Substitutions at the interface of an oxidoreductase minibinder

The binder covers a broad surface of a bacterial NADP-dependent oxidoreductase domain-containing protein, where strands and loops offer backbone hydrogen bonds and neighbouring helices supply nonpolar side chains.

Target sequence: MTPDGLRRGVEANLRSLGVDRIDVVNLRMGDRGHTDASVAEPLETLLALRDEGLIRHLGVSNVSAEQVAEARTIAPIACVQNMYNVAARDDDPLVDACAEAGIAYVPFFPVGGFRPVTAERMDAIAARHDATVPQVALAWLLARSPNILPIPGTGSLAHLAENVAAGGLRLTDAELASLA

Starting minibinder, 75 residues: MLSVIISRTGKSALVLGDGILPSKNLGNILIPKEDTEKALKKYVKIDPDFKKQNPTDEQIKELVKLFSGDPFNFN

The two are predicted to dock like this:
Amino acid sequence: MTPDGLRRGVEANLRSLGVDRIDVVNLRMGDRGHTDASVAEPLETLLALRDEGLIRHLGVSNVSAEQVAEARTIAPIACVQNMYNVAARDDDPLVDACAEAGIAYVPFFPVGGFRPVTAERMDAIAARHDATVPQVALAWLLARSPNILPIPGTGSLAHLAENVAAGGLRLTDAELASLA
Amino acid sequence: MLSVIISRTGKSALVLGDGILPSKNLGNILIPKEDTEKALKKYVKIDPDFKKQNPTDEQIKELVKLFSGDPFNFN
């Protein structure tokens, strides 16, 4: 994670995609104990690229609340992207803190890992809505907090359309309570 | 892999770069709405899953319709 490496990465992305500017770029922190790693130097590099007009907005990914607080002293932060779903709730306090701060929370959505009871409830909810379990998981995230913007990925065109359609799925209060 | 950011308001936008573009320290890249078709045409020639599928220009235009707006409310 060097200043030259970050700049070259952004420039390569612009070139590969044939675009002049990227709307949001996240600084992704590694697995190396996020509470010990400062975001300052890499974020200042991305901020310079933003000032050059290559990036509109900055976010951070795979970060702790302490790293988010540090990032906010350096630059406006549009979003935080961390792992979070119905079965992985460790970031509940950070989700709420981001909501209070006007920062979007972008959960990276891993499918799987549900306990048998939760999986059974998800199946039942999906059946009632004539929807898929991934769509129910996305709908739950959207209902959890207004600042949550899920980012489902796929290699399938059919699943891409399914993911987009999940934005229209509304779970009942009873269904949401059953997944709490 | 293609990613979409979705919102409860029904807006959705194309996101690229998660694991395909060269940088492990740069996470997901939100593409401006006006550049979506151009970026997607280039991306499908790079991404292993979509390169093998070789989508036609017409299929790409249908995909572009899925991306209805900017869910971040920057505007």

All structures and binding effects described here are model predictions, and experiments might show something different. Each variant is built from and compared with the reference, the best design so far. Substituted residues always belong to the binder.

1. Val4→Asn + Pro22→Thr + Phe74→Glu. Val4 packs against target Leu160 and Val164 and shares a backbone hydrogen bond with Pro152. Pro22 grazes a target helix, while Phe74 covers target Val24, His57 and Ala78. The predicted effect is negative. Asn4 retains only Leu160, and Glu74 has no steady partner, suggesting that polar groups suit these largely nonpolar patches poorly.

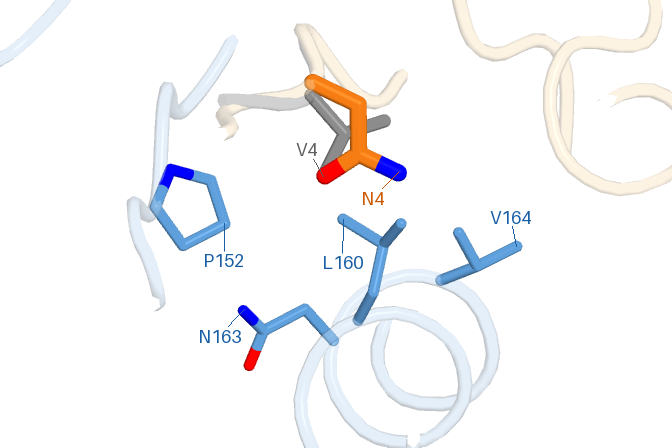
Val4→Asn beside target Pro152, Leu160 and Val164, with the old side chain gray, the new one orange and target residues blue. Dashes in these pictures mark polar contacts in a single prediction; the text follows the consensus of the predictions, so the two can differ.

2. Ile6→Asn + Leu26→Arg + Leu63→Val. Ile6 touches target Leu138 and Pro150, Leu26 nestles among target Leu6, Gly9, Val10 and Leu46, and Leu63 meets target Leu157. This variant is predicted to impair binding. Asn6 trades its packing for a hydrogen bond to the target Asn163 backbone, Arg26 disengages, and Val63 keeps its partner. Lost hydrophobic burial is a likely cause.

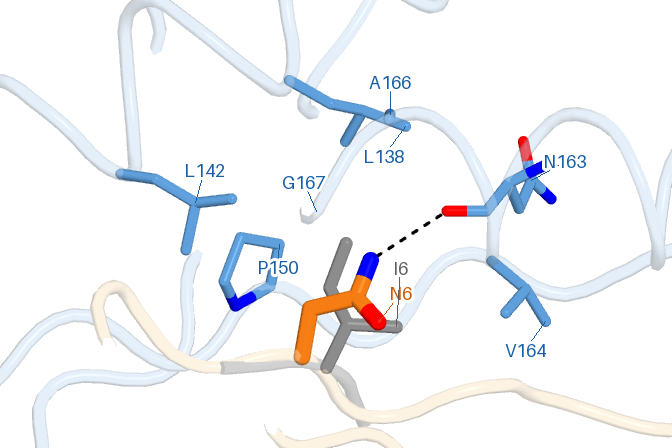
Ile6→Asn among target Leu138, Pro150 and Asn163.

3. Gly27→Asn. This loop glycine pairs its backbone with target Asn26. Predicted binding is essentially unchanged. Asn27 preserves the pairing, adds hydrogen bonds to target Asn26 and Ser61, and leans on Arg28. The new bonds may only repay the cost of removing water from the polar groups.

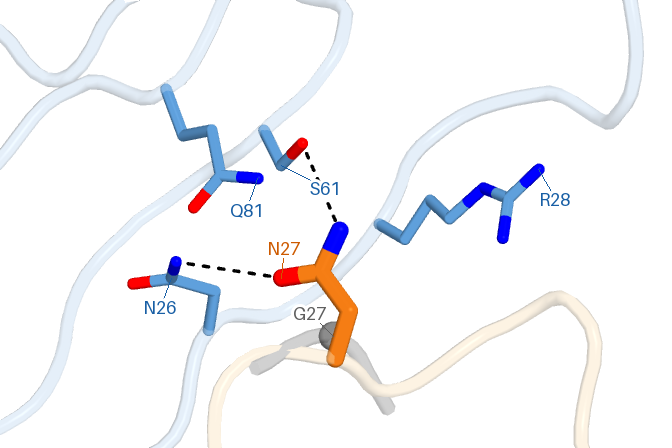
Gly27→Asn with target Asn26, Arg28 and Ser61.

4. Leu2→Pro + Val4→Gly + Lys24→Tyr. Leu2 and Val4 form backbone hydrogen bonds with target Thr154 and Pro152, respectively, while Lys24 brushes target Arg28. The predicted effect is strongly negative. Both bonds disappear, and all three new residues make only glancing contact. Proline lacks an amide hydrogen and glycine is very flexible, so together they may loosen the start of the binder's first strand.

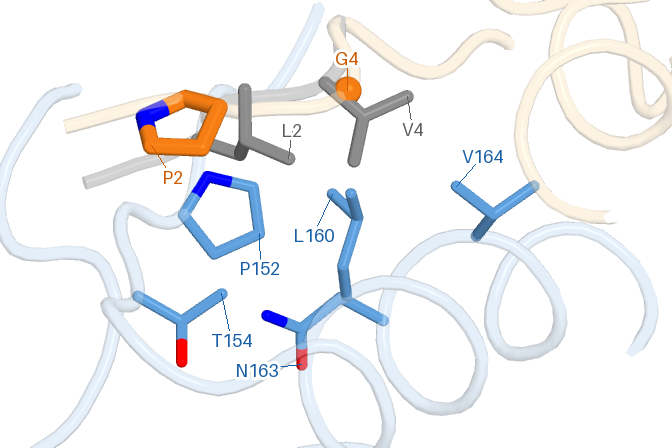
Leu2→Pro + Val4→Gly near target Pro152, Thr154 and Leu160.

5. Val4→Met + Lys24→Glu + Lys42→Arg. Val4 rests on target Leu160 and Val164, Lys24 lies near target Arg28, and helical Lys42 touches target Leu17. The predicted effect is neutral. Met4 keeps the backbone pairing and Val164, Glu24 bonds through its backbone to Arg28, and Arg42 still meets Leu17. A flexible nonpolar side chain seems acceptable at position 4.

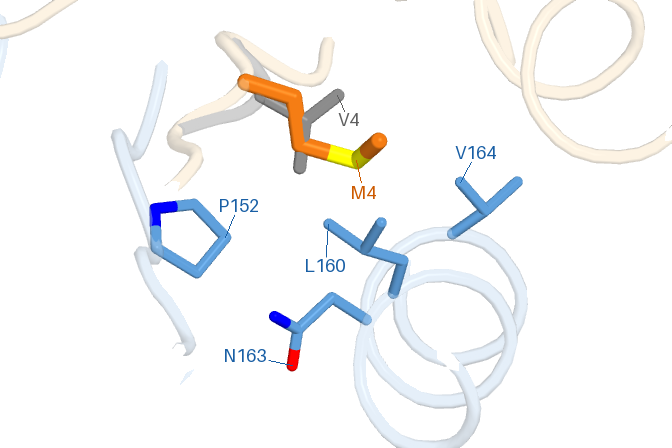
Val4→Met beside target Pro152, Leu160 and Val164.

6. Arg8→Ile + Ile46→Phe + Leu66→Asn. Arg8 lies against target Arg170 despite their shared charge, Ile46 has no steady target partner, and helical Leu66 covers target Leu160 and Ala161. Together these are predicted to impair binding. Ile8 retains Arg170 and reaches target Leu142, Phe46 remains unengaged, and Asn66 scarcely meets the target. Lost packing at position 66 may outweigh any relief of repulsion, though Phe46 could also disturb the binder's fold.

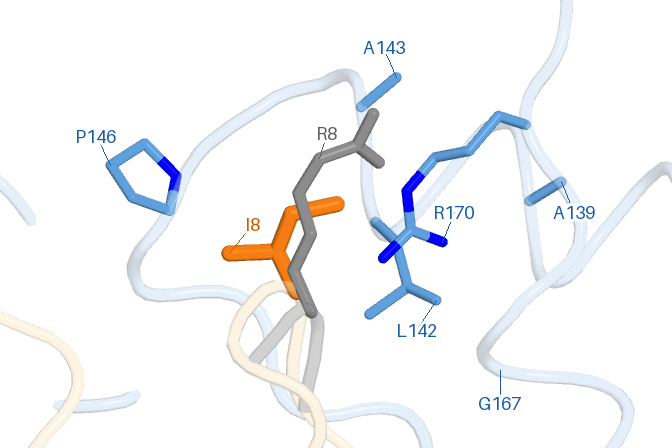
Arg8→Ile near target Leu142 and Arg170.

7. Met1→Leu + Ile5→Leu + Asn25→Phe. Binder Met1 touches target Gly153 and Thr154, and Ile5 meets target Leu149. Asn25 contacts the target's own Met1 and pairs backbones with its Arg28. Binding is predicted to stay about the same. Leu1 keeps only Thr154, Leu5 adds target Val106 and Ile151, and Phe25 preserves its contacts. Backbone pairing may explain why position 25 accepts such different chemistry.

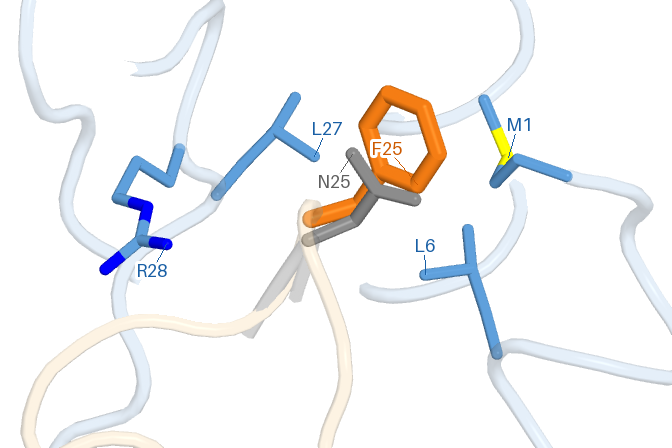
Asn25→Phe with target Met1, Leu6 and Arg28.

8. Ser7→Leu + Ser12→Trp + Leu21→Met. The original contacts are all light: Ser7 with target Leu142, Leu149 and Gly167, Ser12 with target Val164, and Leu21 with target Asn13 and Ser16. The combination is predicted to impair binding severely. Trp12 settles against Val164, which binder Val4 loses, while Leu7 remains marginal and Met21 disengages. Replacing small strand residues with bulky ones may crowd the neighbouring interface.

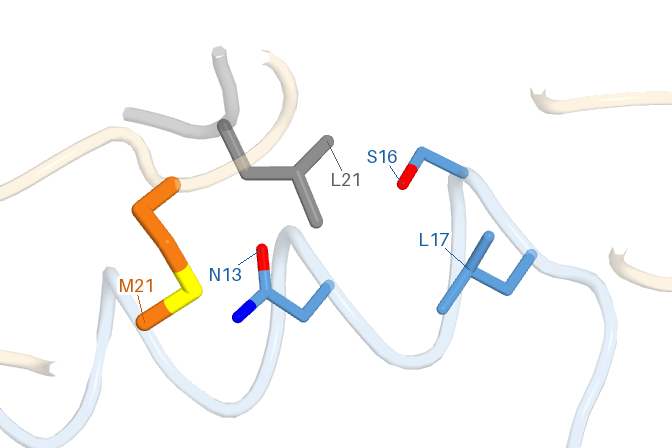
Leu21→Met near target Asn13, Ser16 and Leu17.

9. Met1→Asn + Asp49→Leu + Gln53→Trp. Binder Met1 lies on target Gly153 and Thr154. Asp49 touches target Gly155, whose backbone hydrogen-bonds to binder Gln53. Little change in binding is predicted. Asn1 keeps Thr154, Leu49 keeps Gly155, and Trp53 exchanges the hydrogen bond for packing against target Leu157, possibly an even trade.

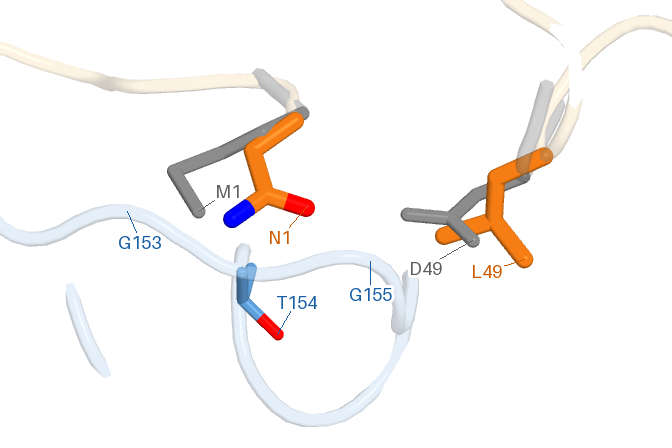
Met1→Asn + Asp49→Leu along target Gly153, Thr154 and Gly155.

10. Ile20→Pro + Lys24→Pro + Gly27→Asp. In this binder loop, Ile20 has no steady target contact, Lys24 skims target Arg28, and Gly27 pairs with target Asn26. The predicted effect is positive, and all three substitutions enter the reference. Pro20 stays unengaged, while the Pro24 backbone bonds to Arg28. Asp27 makes the contacts that Asn27 made in variant 3, so those alone do not explain the gain. Its negative charge near Arg28, or stiffening by the prolines, may contribute.

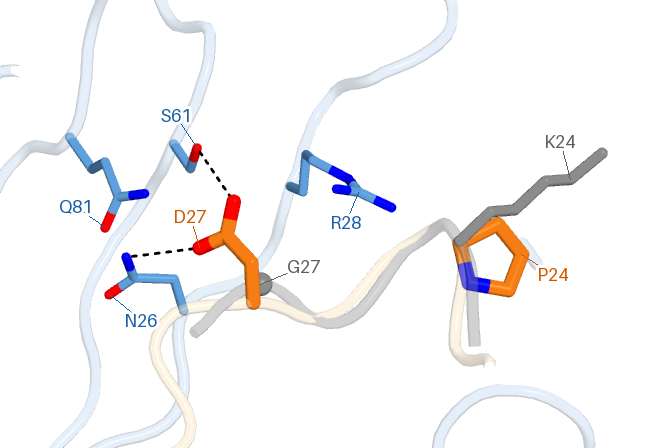
Lys24→Pro + Gly27→Asp with target Asn26, Arg28 and Ser61.

11. Gln53→Glu. From the binder's second helix, Gln53 hydrogen-bonds to the backbone of target Gly155. The substitution is predicted to impair binding. Glu53 loses that bond and lies against target Leu157. Tryptophan did likewise without penalty in variant 9, so the likelier problem is placing a negative charge beside a backbone carbonyl and a nonpolar side chain.

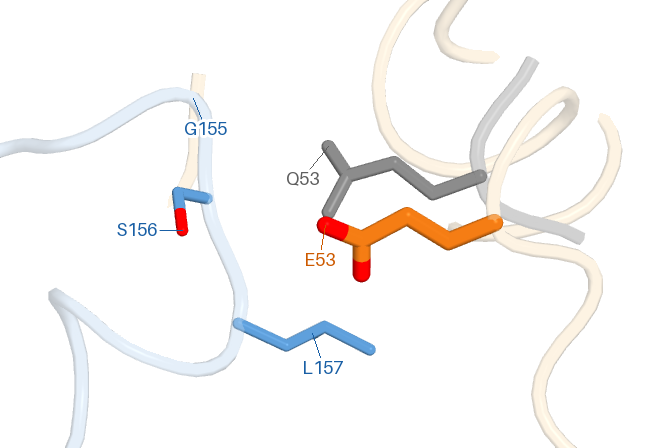
Gln53→Glu beside target Gly155, Ser156 and Leu157.

12. Val4→Ala + Ile5→Arg + Lys42→Ser. In the current reference, Val4 covers target Leu160 and Val164, Ile5 meets target Leu149 and Ile151, and Lys42 touches target Leu17 and Gly18. Here the predicted effect is negative. Ala4 keeps only its backbone bond, Arg5 lies among nonpolar residues, and Ser42 bonds to the Leu17 backbone. Binder Asp18 also loses its salt bridge to target Arg28. That loss, reduced packing and a poorly solvated charge could each matter.

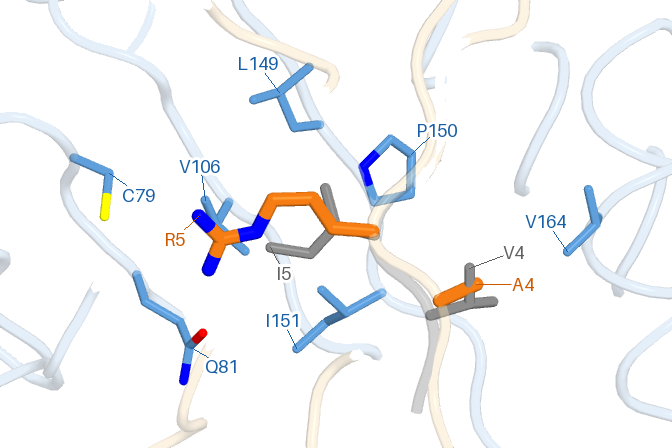
Val4→Ala + Ile5→Arg near target Val106, Leu149, Ile151 and Val164.

13. Val4→Phe + Ile6→Phe + Leu30→Met. Val4 sits against target Leu160 and Val164, Ile6 against target Leu138 and Pro150, and Leu30 pairs backbones with target Asp23 and Val24. The set is predicted to impair binding. Met30 behaves like leucine, and both rings touch more of the target, but binder Ile5 loses target Ile151 and binder Leu66 loses Leu160. The rings may be too large to fit without displacing their neighbours.

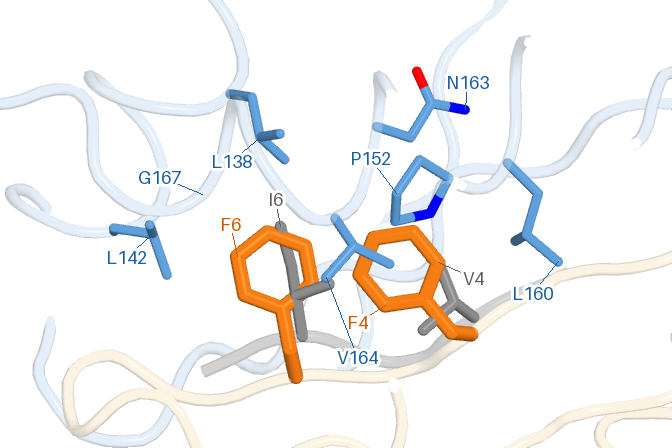
Val4→Phe + Ile6→Phe among target Leu138, Leu142, Pro152 and Leu160.

14. Asn28→Leu. This loop residue touches target Asn26 and hydrogen-bonds to target Gln81. The substitution is predicted to improve binding and is carried into the reference. Leu28 gives up the hydrogen bond and packs against target Val24 as well as Asn26. Nonpolar coverage of this strand is apparently worth more than the polar contact.

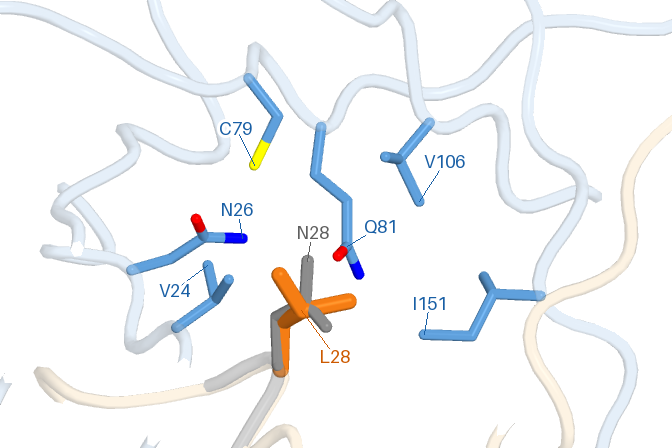
Asn28→Leu with target Val24, Asn26 and Gln81.

15. Arg8→Glu. Arg8 packs beside the like-charged target Arg170 and bonds to it through its own backbone. Reversing the charge has a negative predicted effect. Glu8 keeps the bond but forms no salt bridge, packing instead against target Leu142, while binder Ile6 loses target Leu138. Local packing may count for more here than charge pairing.

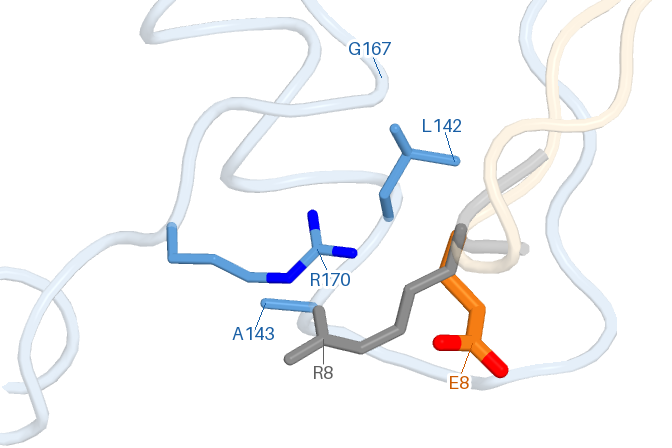
Arg8→Glu near target Leu142 and Arg170.

16. Leu21→Met. In the reference, this loop leucine now rests on target Ser16. The predicted effect is neutral. Met21 extends to target Ala12 and Asn13, bonding to the latter through its backbone, without evident benefit. This tolerance suggests that the serine substitutions drove the result of variant 8, although the reference has since changed.

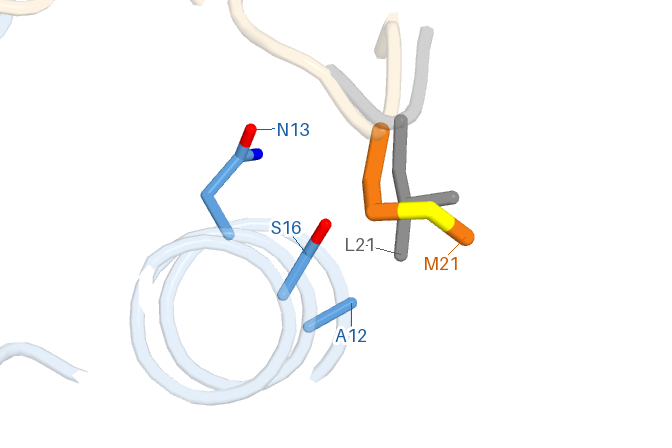
Leu21→Met beside target Ala12, Asn13 and Ser16.

17. Leu21→Met + Asp27→Asn + Leu66→Lys. Leu21 touches target Ser16, Asp27 engages target Asn26, Arg28 and Ser61, and Leu66 covers target Leu160 and Ala161. This variant is predicted to impair binding. The binder shifts on the surface: Met21 moves to target Ile151 and Gly153, Asn27 moves to target Asn13 and Val25, and Lys66 keeps only Ala161. Since Met21 alone is tolerated, the charge changes at positions 27 and 66 are the likelier causes.

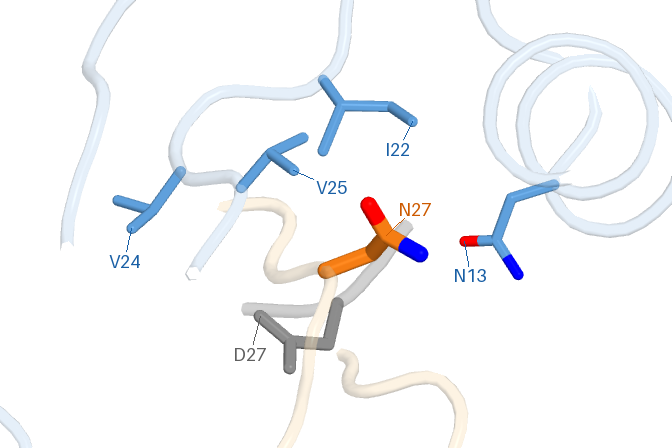
Asp27→Asn near target Asn13 and Val25, with the old binder laid onto the new pose.

The best design overall is variant 14, which carries Ile20→Pro + Lys24→Pro + Gly27→Asp + Asn28→Leu. These substitutions are predicted to improve binding over the start, and the interface is modelled with confidence.

Final sequence: MLSVIISRTGKSALVLGDGPLPSPNLDLILIPKEDTEKALKKYVKIDPDFKKQNPTDEQIKELVKLFSGDPFNFN

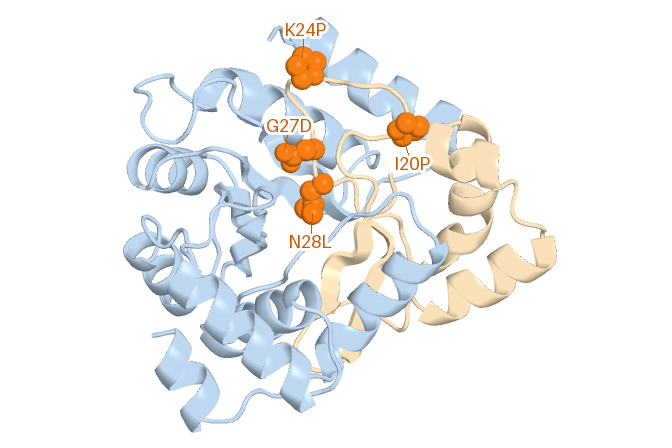
The final complex, with the target pale blue, the binder pale orange and side chains that differ from the start as orange spheres.

The predictions favor a binder that pairs its backbone with the target through positions 2, 4 and 6 and again through 25, 27 and 30. Around these bonds they favor medium-sized nonpolar side chains: valine or methionine at 4, isoleucine or leucine at 5, isoleucine at 6, and leucine at 26, 28 and 66, with Phe74 covering a further patch. Of these, only Leu28 is isolated by a single substitution; the others are inferred from combinations. Asp27 beside target Arg28 is favored in company with Pro20 and Pro24, and Arg8 and Gln53 are each preferred to glutamate. The predictions argue against proline or glycine at the start of the first strand, bulky replacements at 4, 6, 7 and 12, and polar or charged groups on the target's nonpolar patches.